A minibinder against a bacterial N-acetyltransferase domain-containing protein

The surface covered by the binder was a broad stretch of β-sheet, with its bordering loops and helices, on a bacterial N-acetyltransferase domain-containing protein. Arginines lay among aliphatic and aromatic side chains there, and the 66-residue minibinder spread across them with two helices and three short strands. All structures and outcomes described here were computed, and no affinity was measured.

Target sequence: MTSGCADVPQLADLESDASDRGLLLRIRLNRPLGLWALRLVVASRQSDGPPRLLGELKGWAYPAISGLQLDTMRVLPSAPSGVGDLIWAATMAWALESTPCRRARLLAIRDDDRQHRRLVRYFRQRGFTPVREVAAAPVDLPLRLVWGGAGVLMCADCCSVLTLSEQRWRQSAA

Starting binder sequence: MEKLEPLSEEENKLLLKAAREWEEAYERKEIDFFIQAGPKPGEKSFFDLLDKLAGKNKRDYKIKKR

This is the structural model for those sequences.
Amino acid sequence: MTSGCADVPQLADLESDASDRGLLLRIRLNRPLGLWALRLVVASRQSDGPPRLLGELKGWAYPAISGLQLDTMRVLPSAPSGVGDLIWAATMAWALESTPCRRARLLAIRDDDRQHRRLVRYFRQRGFTPVREVAAAPVDLPLRLVWGGAGVLMCADCCSVLTLSEQRWRQSAA
Amino acid sequence: MEKLEPLSEEENKLLLKAAREWEEAYERKEIDFFIQAGPKPGEKSFFDLLDKLAGKNKRDYKIKKR
Repeated sequence: MTSGCADVPQLADLESDASDRGLLLRIRLNRPLGLWALRLVVASRQSDGPPRLLGELKGWAYPAISGLQLDTMRVLPSAPSGVGDLIWAATMAWALESTPCRRARLLAIRDDDRQHRRLVRYFRQRGFTPVREVAAAPVDLPLRLVWGGAGVLMCADCCSVLTLSEQRWRQSAA
Repeated sequence: MEKLEPLSEEENKLLLKAAREWEEAYERKEIDFFIQAGPKPGEKSFFDLLDKLAGKNKRDYKIKKR
């Protein structure tokens, strides 16, 4: 297990740490068309019912350095602090361990300007930088179809995201 | 904090079902999120195509221990 990324936690370490804090980290993986299709969820165990879903990430990858594509990331407002950072760290750890991908892409969707600016700031703080506006022009159509909307395409180094997100995840502990 | 028991296969299925229902509710604009990246409600992406192609062959990734 040489990821080329020094001193970062492995996915198993993140899962174990999450479990110690009462969080369930689970991944579902498929290989449609020889790609990776990933669904990652974080939930909390309930004493008298099914686990409560707190956040999820959907992504896919192809075998290339920039092949990790992060389709969807959602976290409930009521989720404990750090759940989003756990999701980022775990996703990057998985990619570094299981794929040749080393850079990630996402679309910071633009539904309304205020929300969009907040979203872009959130991703910048996790190591993503803007690379392209995806708007209504005909040249944007392929990207709008791939990503399901308009917004700002951003990219990041997987190691950098993992390092930053793991640090934030650990700082979220009391 | 109480020691967590491993998820049973039934509990795992319920969690995954909840995640899908959660996503469907978002697509219908019935819930909102603190952090949301990805397609607008009701829009489809390439992941949605891949997810359909995977069908019922989906399986949990087993996280390897050191």

Each candidate was made from the best design so far, called the parent sequence, and was compared with it.

Following the first substitution, F34Y, the predicted affinity of the binder for the target was maintained. In the binder's second strand, either ring rested against target P77 while the backbone hydrogen-bonded to that of target V75. The added hydroxyl found no evident partner, and phenylalanine was retained.

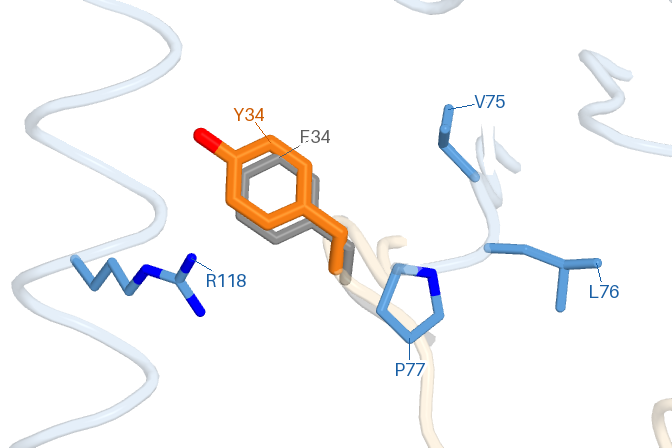
F34Y beside target V75, L76, P77 and R118, with the old side chain in gray, the new one in orange and target residues in blue. Only one of the repeated predictions is pictured each time, with dashes for its possible hydrogen bonds; some don't hold up in repeat predictions, and the text doesn't count them.

With L16Q in the first helix, binding was expected to be essentially untouched. Leucine had leaned on target R28, whereas glutamine only grazed target R28 and R39. The leucine contact therefore seemed to contribute little, and the parent sequence stood.

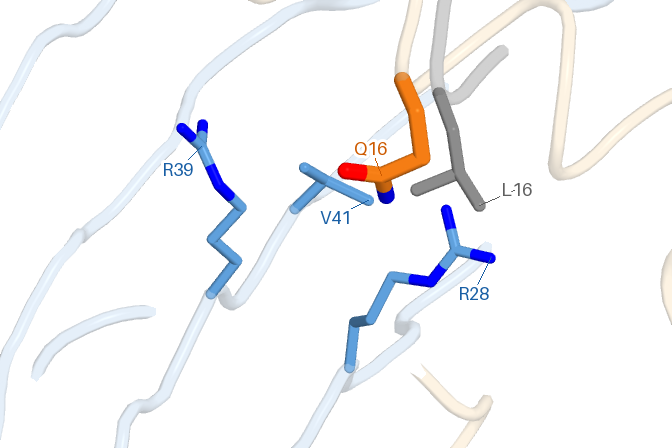
L16Q with target R28, R39 and V41.

With L4I, the modelled affinity stayed where it was. Leucine in the binder's first strand had touched target S19 and G22, and isoleucine lay against target E15 instead. One peripheral contact apparently served as well as another, and the substitution was not kept.

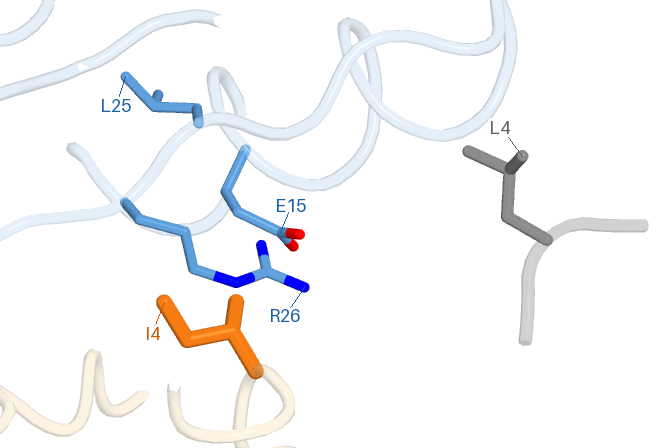
L4I near target E15, L25 and R26, with the old binder laid onto the new pose.

The F46L candidate gave a large predicted gain in affinity. At the start of the second helix, phenylalanine had contacted target L35, W60 and V146. Leucine gave up L35 but kept the others, along with the backbone hydrogen bond to V146. A smaller, more flexible side chain may have fitted this hydrophobic site with less strain, although distant contacts also shifted, with binder L15 and K62 reaching target R26. This candidate became the parent sequence.

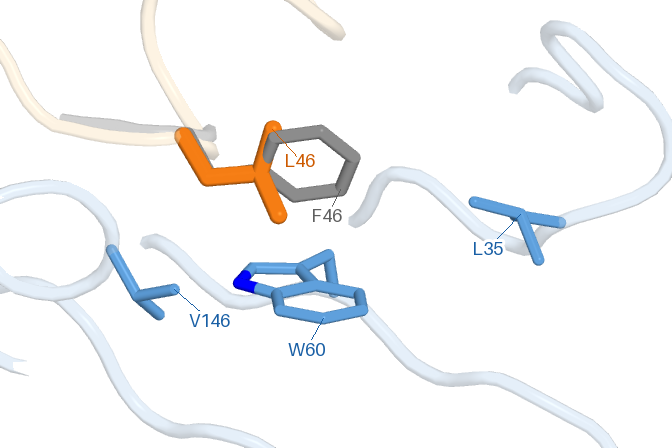
F46L among target L35, W60 and V146.

Following I63Y, predicted affinity decreased sharply relative to the new parent sequence. Isoleucine in the third strand had nestled between L11, A12 and E15 of a target helix and L25 and I27 of the target sheet. Tyrosine kept only E15, and the backbone hydrogen bond between binder Y61 and target I27 disappeared. The ring was probably too large for the groove and dislodged the strand, so isoleucine stayed.

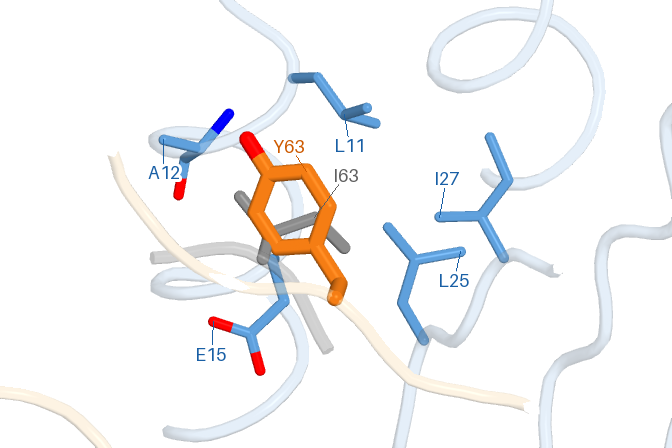
I63Y with target L11, A12, E15, L25 and I27.

When F33I and I63Y were made together, binding was predicted to be compromised. Binder F33, in a loop, had covered target R74, V75 and L76, whereas isoleucine reached only R74. Binder Y63 again missed the groove, this time lying against target R26, and the backbone bond to target I27 was again lost. The contacts did not explain why the penalty was milder than for I63Y alone. Neither substitution was carried forward.

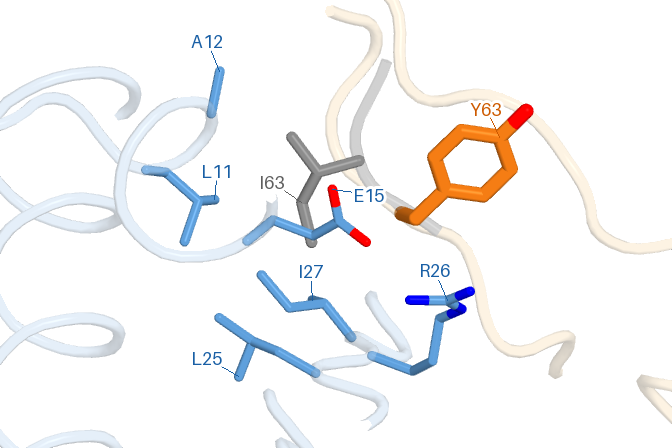
I63Y in the paired candidate, with target L11, A12, E15, L25, R26 and I27.

With L53M in the binder's second helix, the computed affinity fell steeply. Both side chains touched L33 in a target loop, and scattered changes elsewhere offered no clear explanation. Branched leucine may have suited that loop better than the more flexible methionine, and it was retained.

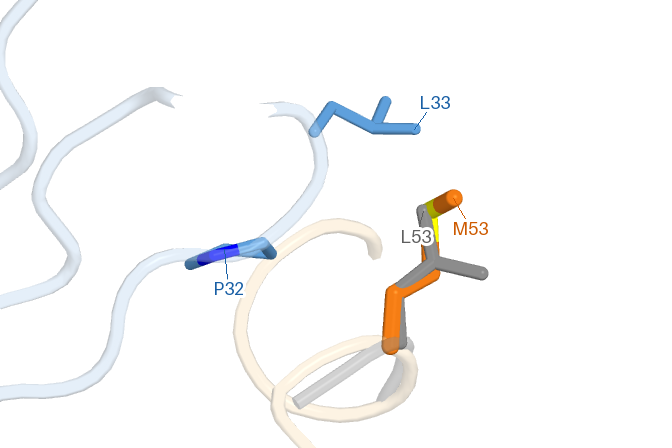
L53M beside target P32 and L33.

The candidate combining A19Y and K40R showed a predicted gain in affinity. Alanine in the first helix had scarcely reached the target, while tyrosine extended across target R28, R39, V41 and L53, plausibly filling a gap above the sheet. At binder loop position 40, arginine preserved the lysine's salt bridge to target D111 and added contact with target I109. Neither substitution was tested alone, so the credit could not be divided. Both entered the parent sequence.

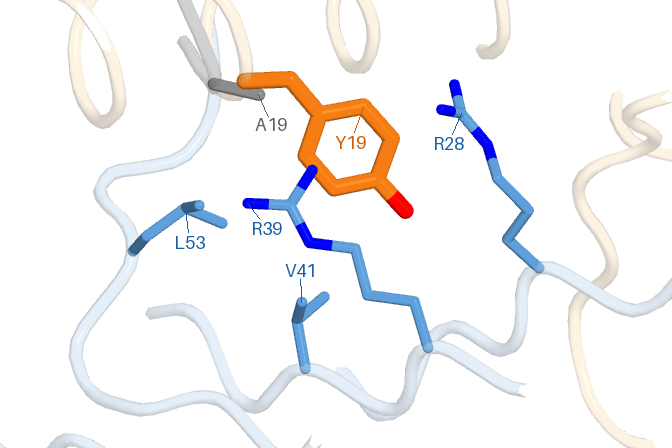
A19Y with target R28, R39, V41 and L53.

After F34M, predicted affinity remained at the level of this parent sequence. Methionine kept the contact with target P77 and the backbone pairing with target V75, though a backbone hydrogen bond to target R118 was lost. Together with F34Y, this suggested that the position worked mainly through strand pairing. The substitution was not adopted.

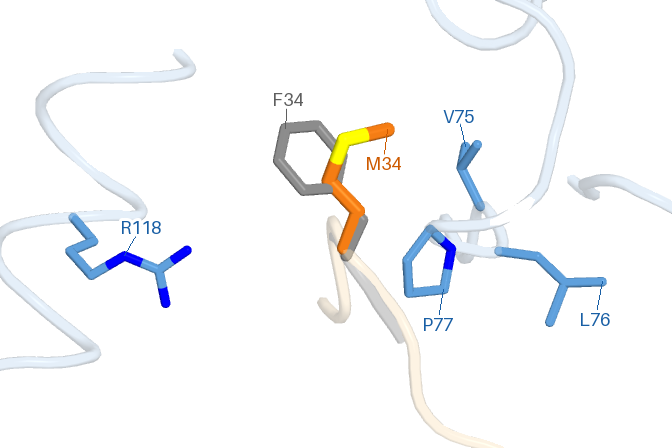
F34M near target V75, L76, P77 and R118.

Binding was expected to be severely compromised by K58Y. The lysine, in the loop before the third strand, had rested on target R28 and N30 despite the arginine's like charge. Tyrosine removed that repulsion, added contacts with target L29, A37 and R39, and hydrogen-bonded to R39. However, binder Y19 and E23 lost their own interactions with R39. The new ring may have competed with existing partners for the arginine, and lysine was kept.

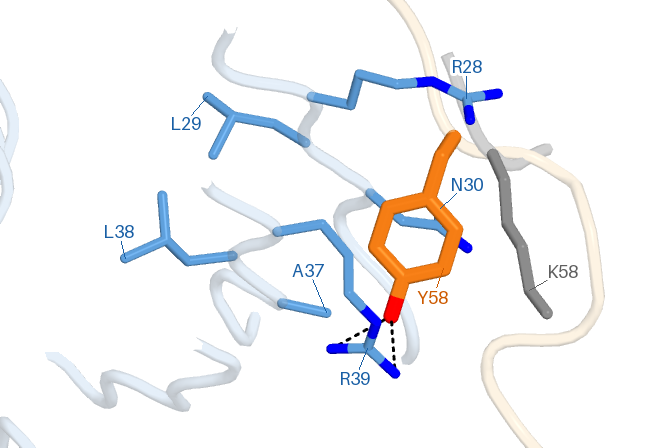
K58Y with target R28, L29, N30, A37, L38 and R39.

With I35Y, the modelled affinity held about steady. This second-strand residue kept its backbone bond to target V75 and its contact with target Y122, and the tyrosine also pressed against V75. The site seemed to have room for a ring without rewarding it, and the parent sequence was unchanged.

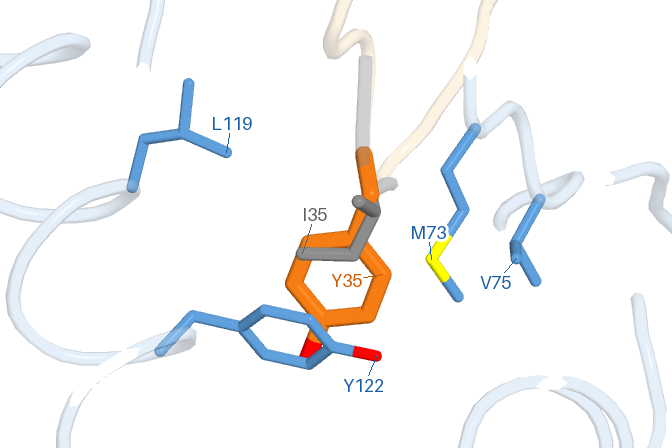
I35Y among target M73, V75, L119 and Y122.

The L7E candidate brought a predicted loss of affinity. Leucine, in the loop before the first helix, had lain against target R26. Glutamate only brushed target R26 and R45 and formed no salt bridge with either. An opposite charge nearby was apparently a poor replacement for nonpolar contact with the arginine, and the candidate was set aside.

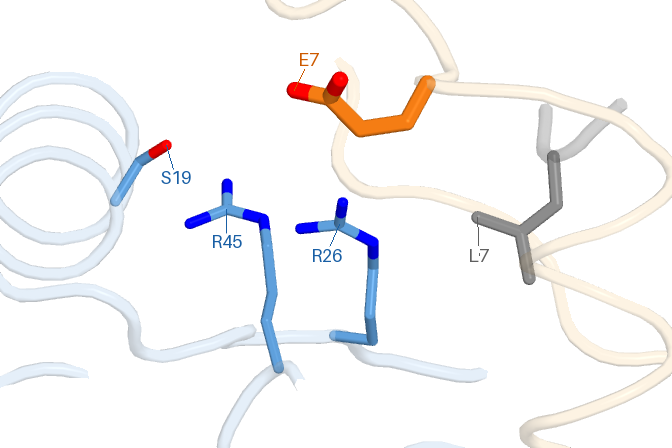
L7E near target S19, R26 and R45, with the old binder superimposed on the new pose.

Following L14Q in the first helix, computed affinity decreased relative to the parent sequence. Glutamine still touched target P50, as leucine had, but binder K17 and A18 lost their contacts with target P50 and P51, respectively. A polar amide probably held the helix less well against these nonpolar proline rings. Leucine remained.

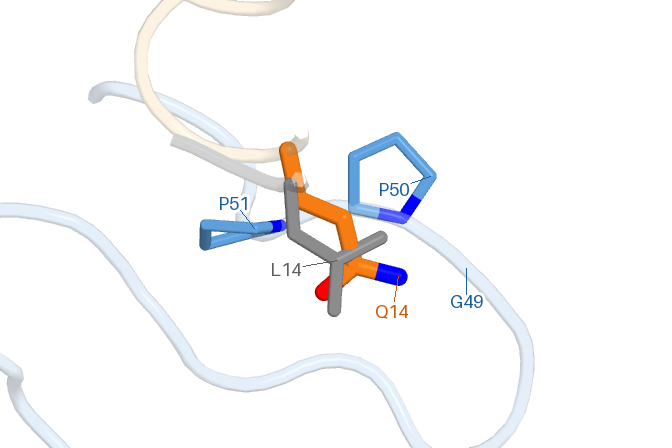
L14Q beside target G49, P50 and P51.

When L7A was made, binding was predicted to suffer greatly. Alanine lost the leucine's hold on target R26 and made no lasting contact of its own, while binder W22 lost contact with target L54 and its hydrogen bond to target E56. As with glutamate, the result suggested a need for a nonpolar side chain long enough to reach the arginine. The parent sequence was retained.

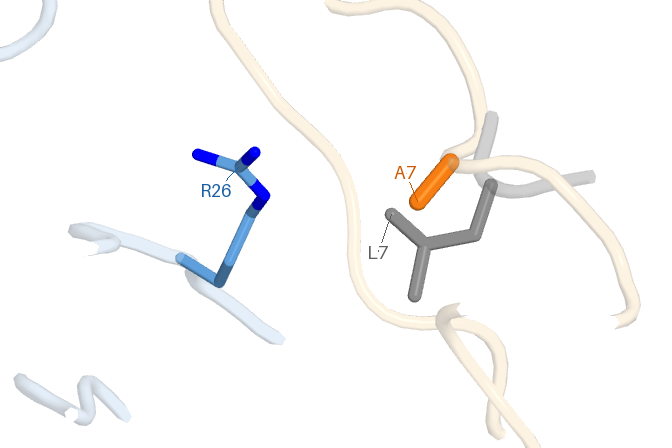
L7A with target R26.

With K44W, predicted affinity stayed about where it was. The binder's loop lysine had skimmed target L145 and G148, and tryptophan settled more fully against L145, but neighboring binder S45 lost contact with target W147. These changes may have offset each other, and the substitution was not kept.

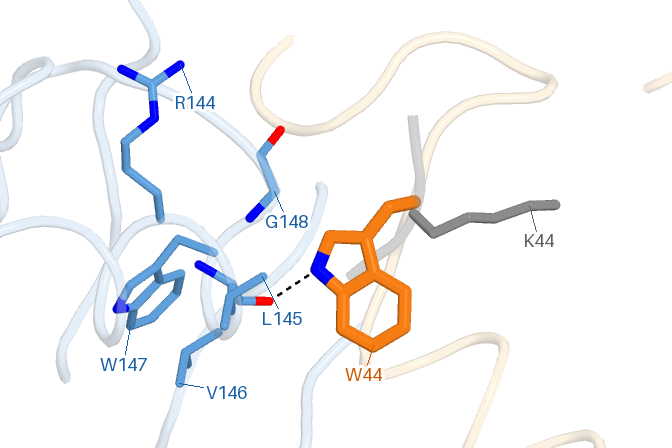
K44W alongside target R144, L145, V146, W147 and G148.

The D60W candidate yielded a predicted gain in affinity. Aspartate in the third strand had formed a salt bridge with target R28. Tryptophan gave up that charge pair and spread over target R26, I27, R28, R39 and V41. Binder Y19 meanwhile left R28 and gained hydrogen bonds to target R39 and E56. An indole can lie against both the aliphatic stems and the charged ends of arginines, which probably outweighed the lost salt bridge. This candidate became the parent sequence.

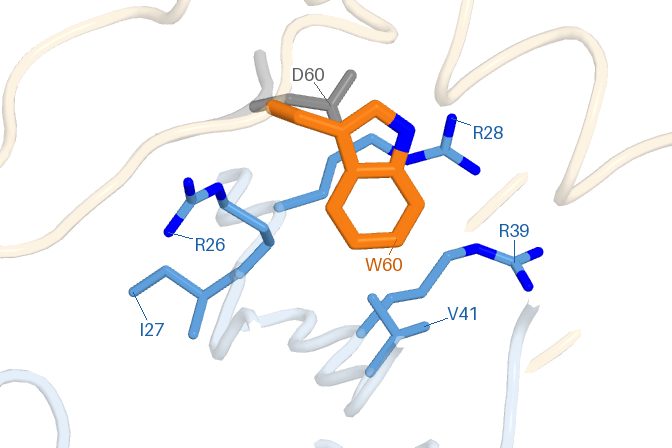
D60W with target R26, I27, R28, R39 and V41.

Following A37S in the binder's second strand, modelled affinity was maintained. Serine kept the backbone pairing with target M73 and the contact with target F123, while also touching target L119 and hydrogen-bonding to the backbone of target L107 and I109. The new bonds may only have repaid the cost of removing water from the hydroxyl. Alanine stayed.

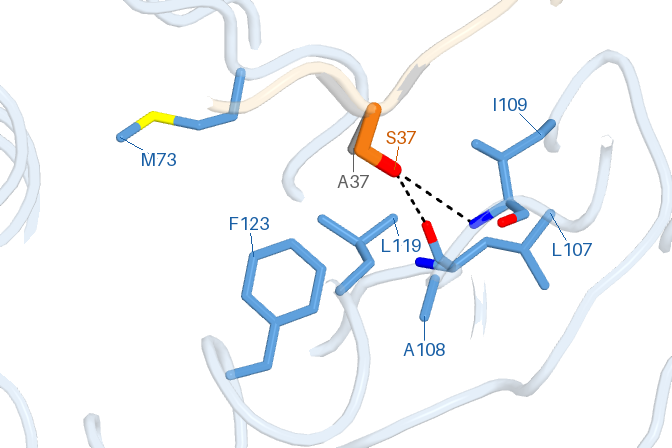
A37S among target M73, L107, A108, I109, L119 and F123.

Binding was expected to be largely unaffected by I35L. Leucine preserved the backbone bond to target V75 and the contacts with target V75 and Y122, and it also reached target M73. Like tyrosine, it pointed to a position tolerant of different large hydrophobic side chains, and it was not adopted.

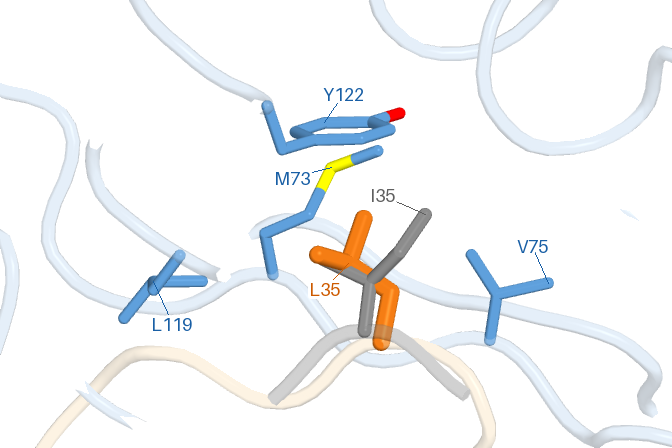
I35L with target M73, V75, L119 and Y122.

The best design in the series carried F46L, A19Y, K40R and D60W. Its predicted binding was far better than that of the starting design, and its interface was modelled with confidence.

Final binder sequence: MEKLEPLSEEENKLLLKAYREWEEAYERKEIDFFIQAGPRPGEKSLFDLLDKLAGKNKRWYKIKKR

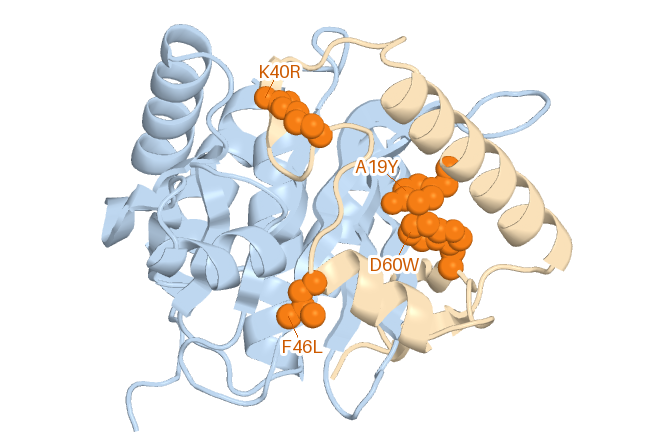
The whole final complex, with the target in pale blue, the binder in pale orange and the side chains from A19Y, K40R, F46L and D60W as orange spheres.

Overall, the predictions favored nonpolar and aromatic coverage of the target's arginine-rich sheet. This meant leucine at binder position 7 against target R26 and tryptophan at position 60 across target R26, R28 and R39. Binder Y19 lay on the same patch, although its benefit was seen only together with binder R40, the partner of target D111. Around the sheet, aliphatic side chains were preferred: binder L14 on target P50, binder L46 against target W60 and V146, binder L53 on target L33, and binder I63 in the groove between helix and sheet.

Backbone pairing joined the binder's second strand to target M73 and V75 and its third strand to target I27, and binder positions 34, 35 and 37 tolerated the alternatives tried without gaining from them. Binder W22 and F47 made broad contacts, but their preferences were not tested. The predictions disfavored a short or acidic residue at binder position 7, glutamine at 14, methionine at 53, and tyrosine at 58 or 63. Added bulk was not enough in itself, and it appeared to help only where the surface had room and neighboring binder residues could keep or replace their contacts.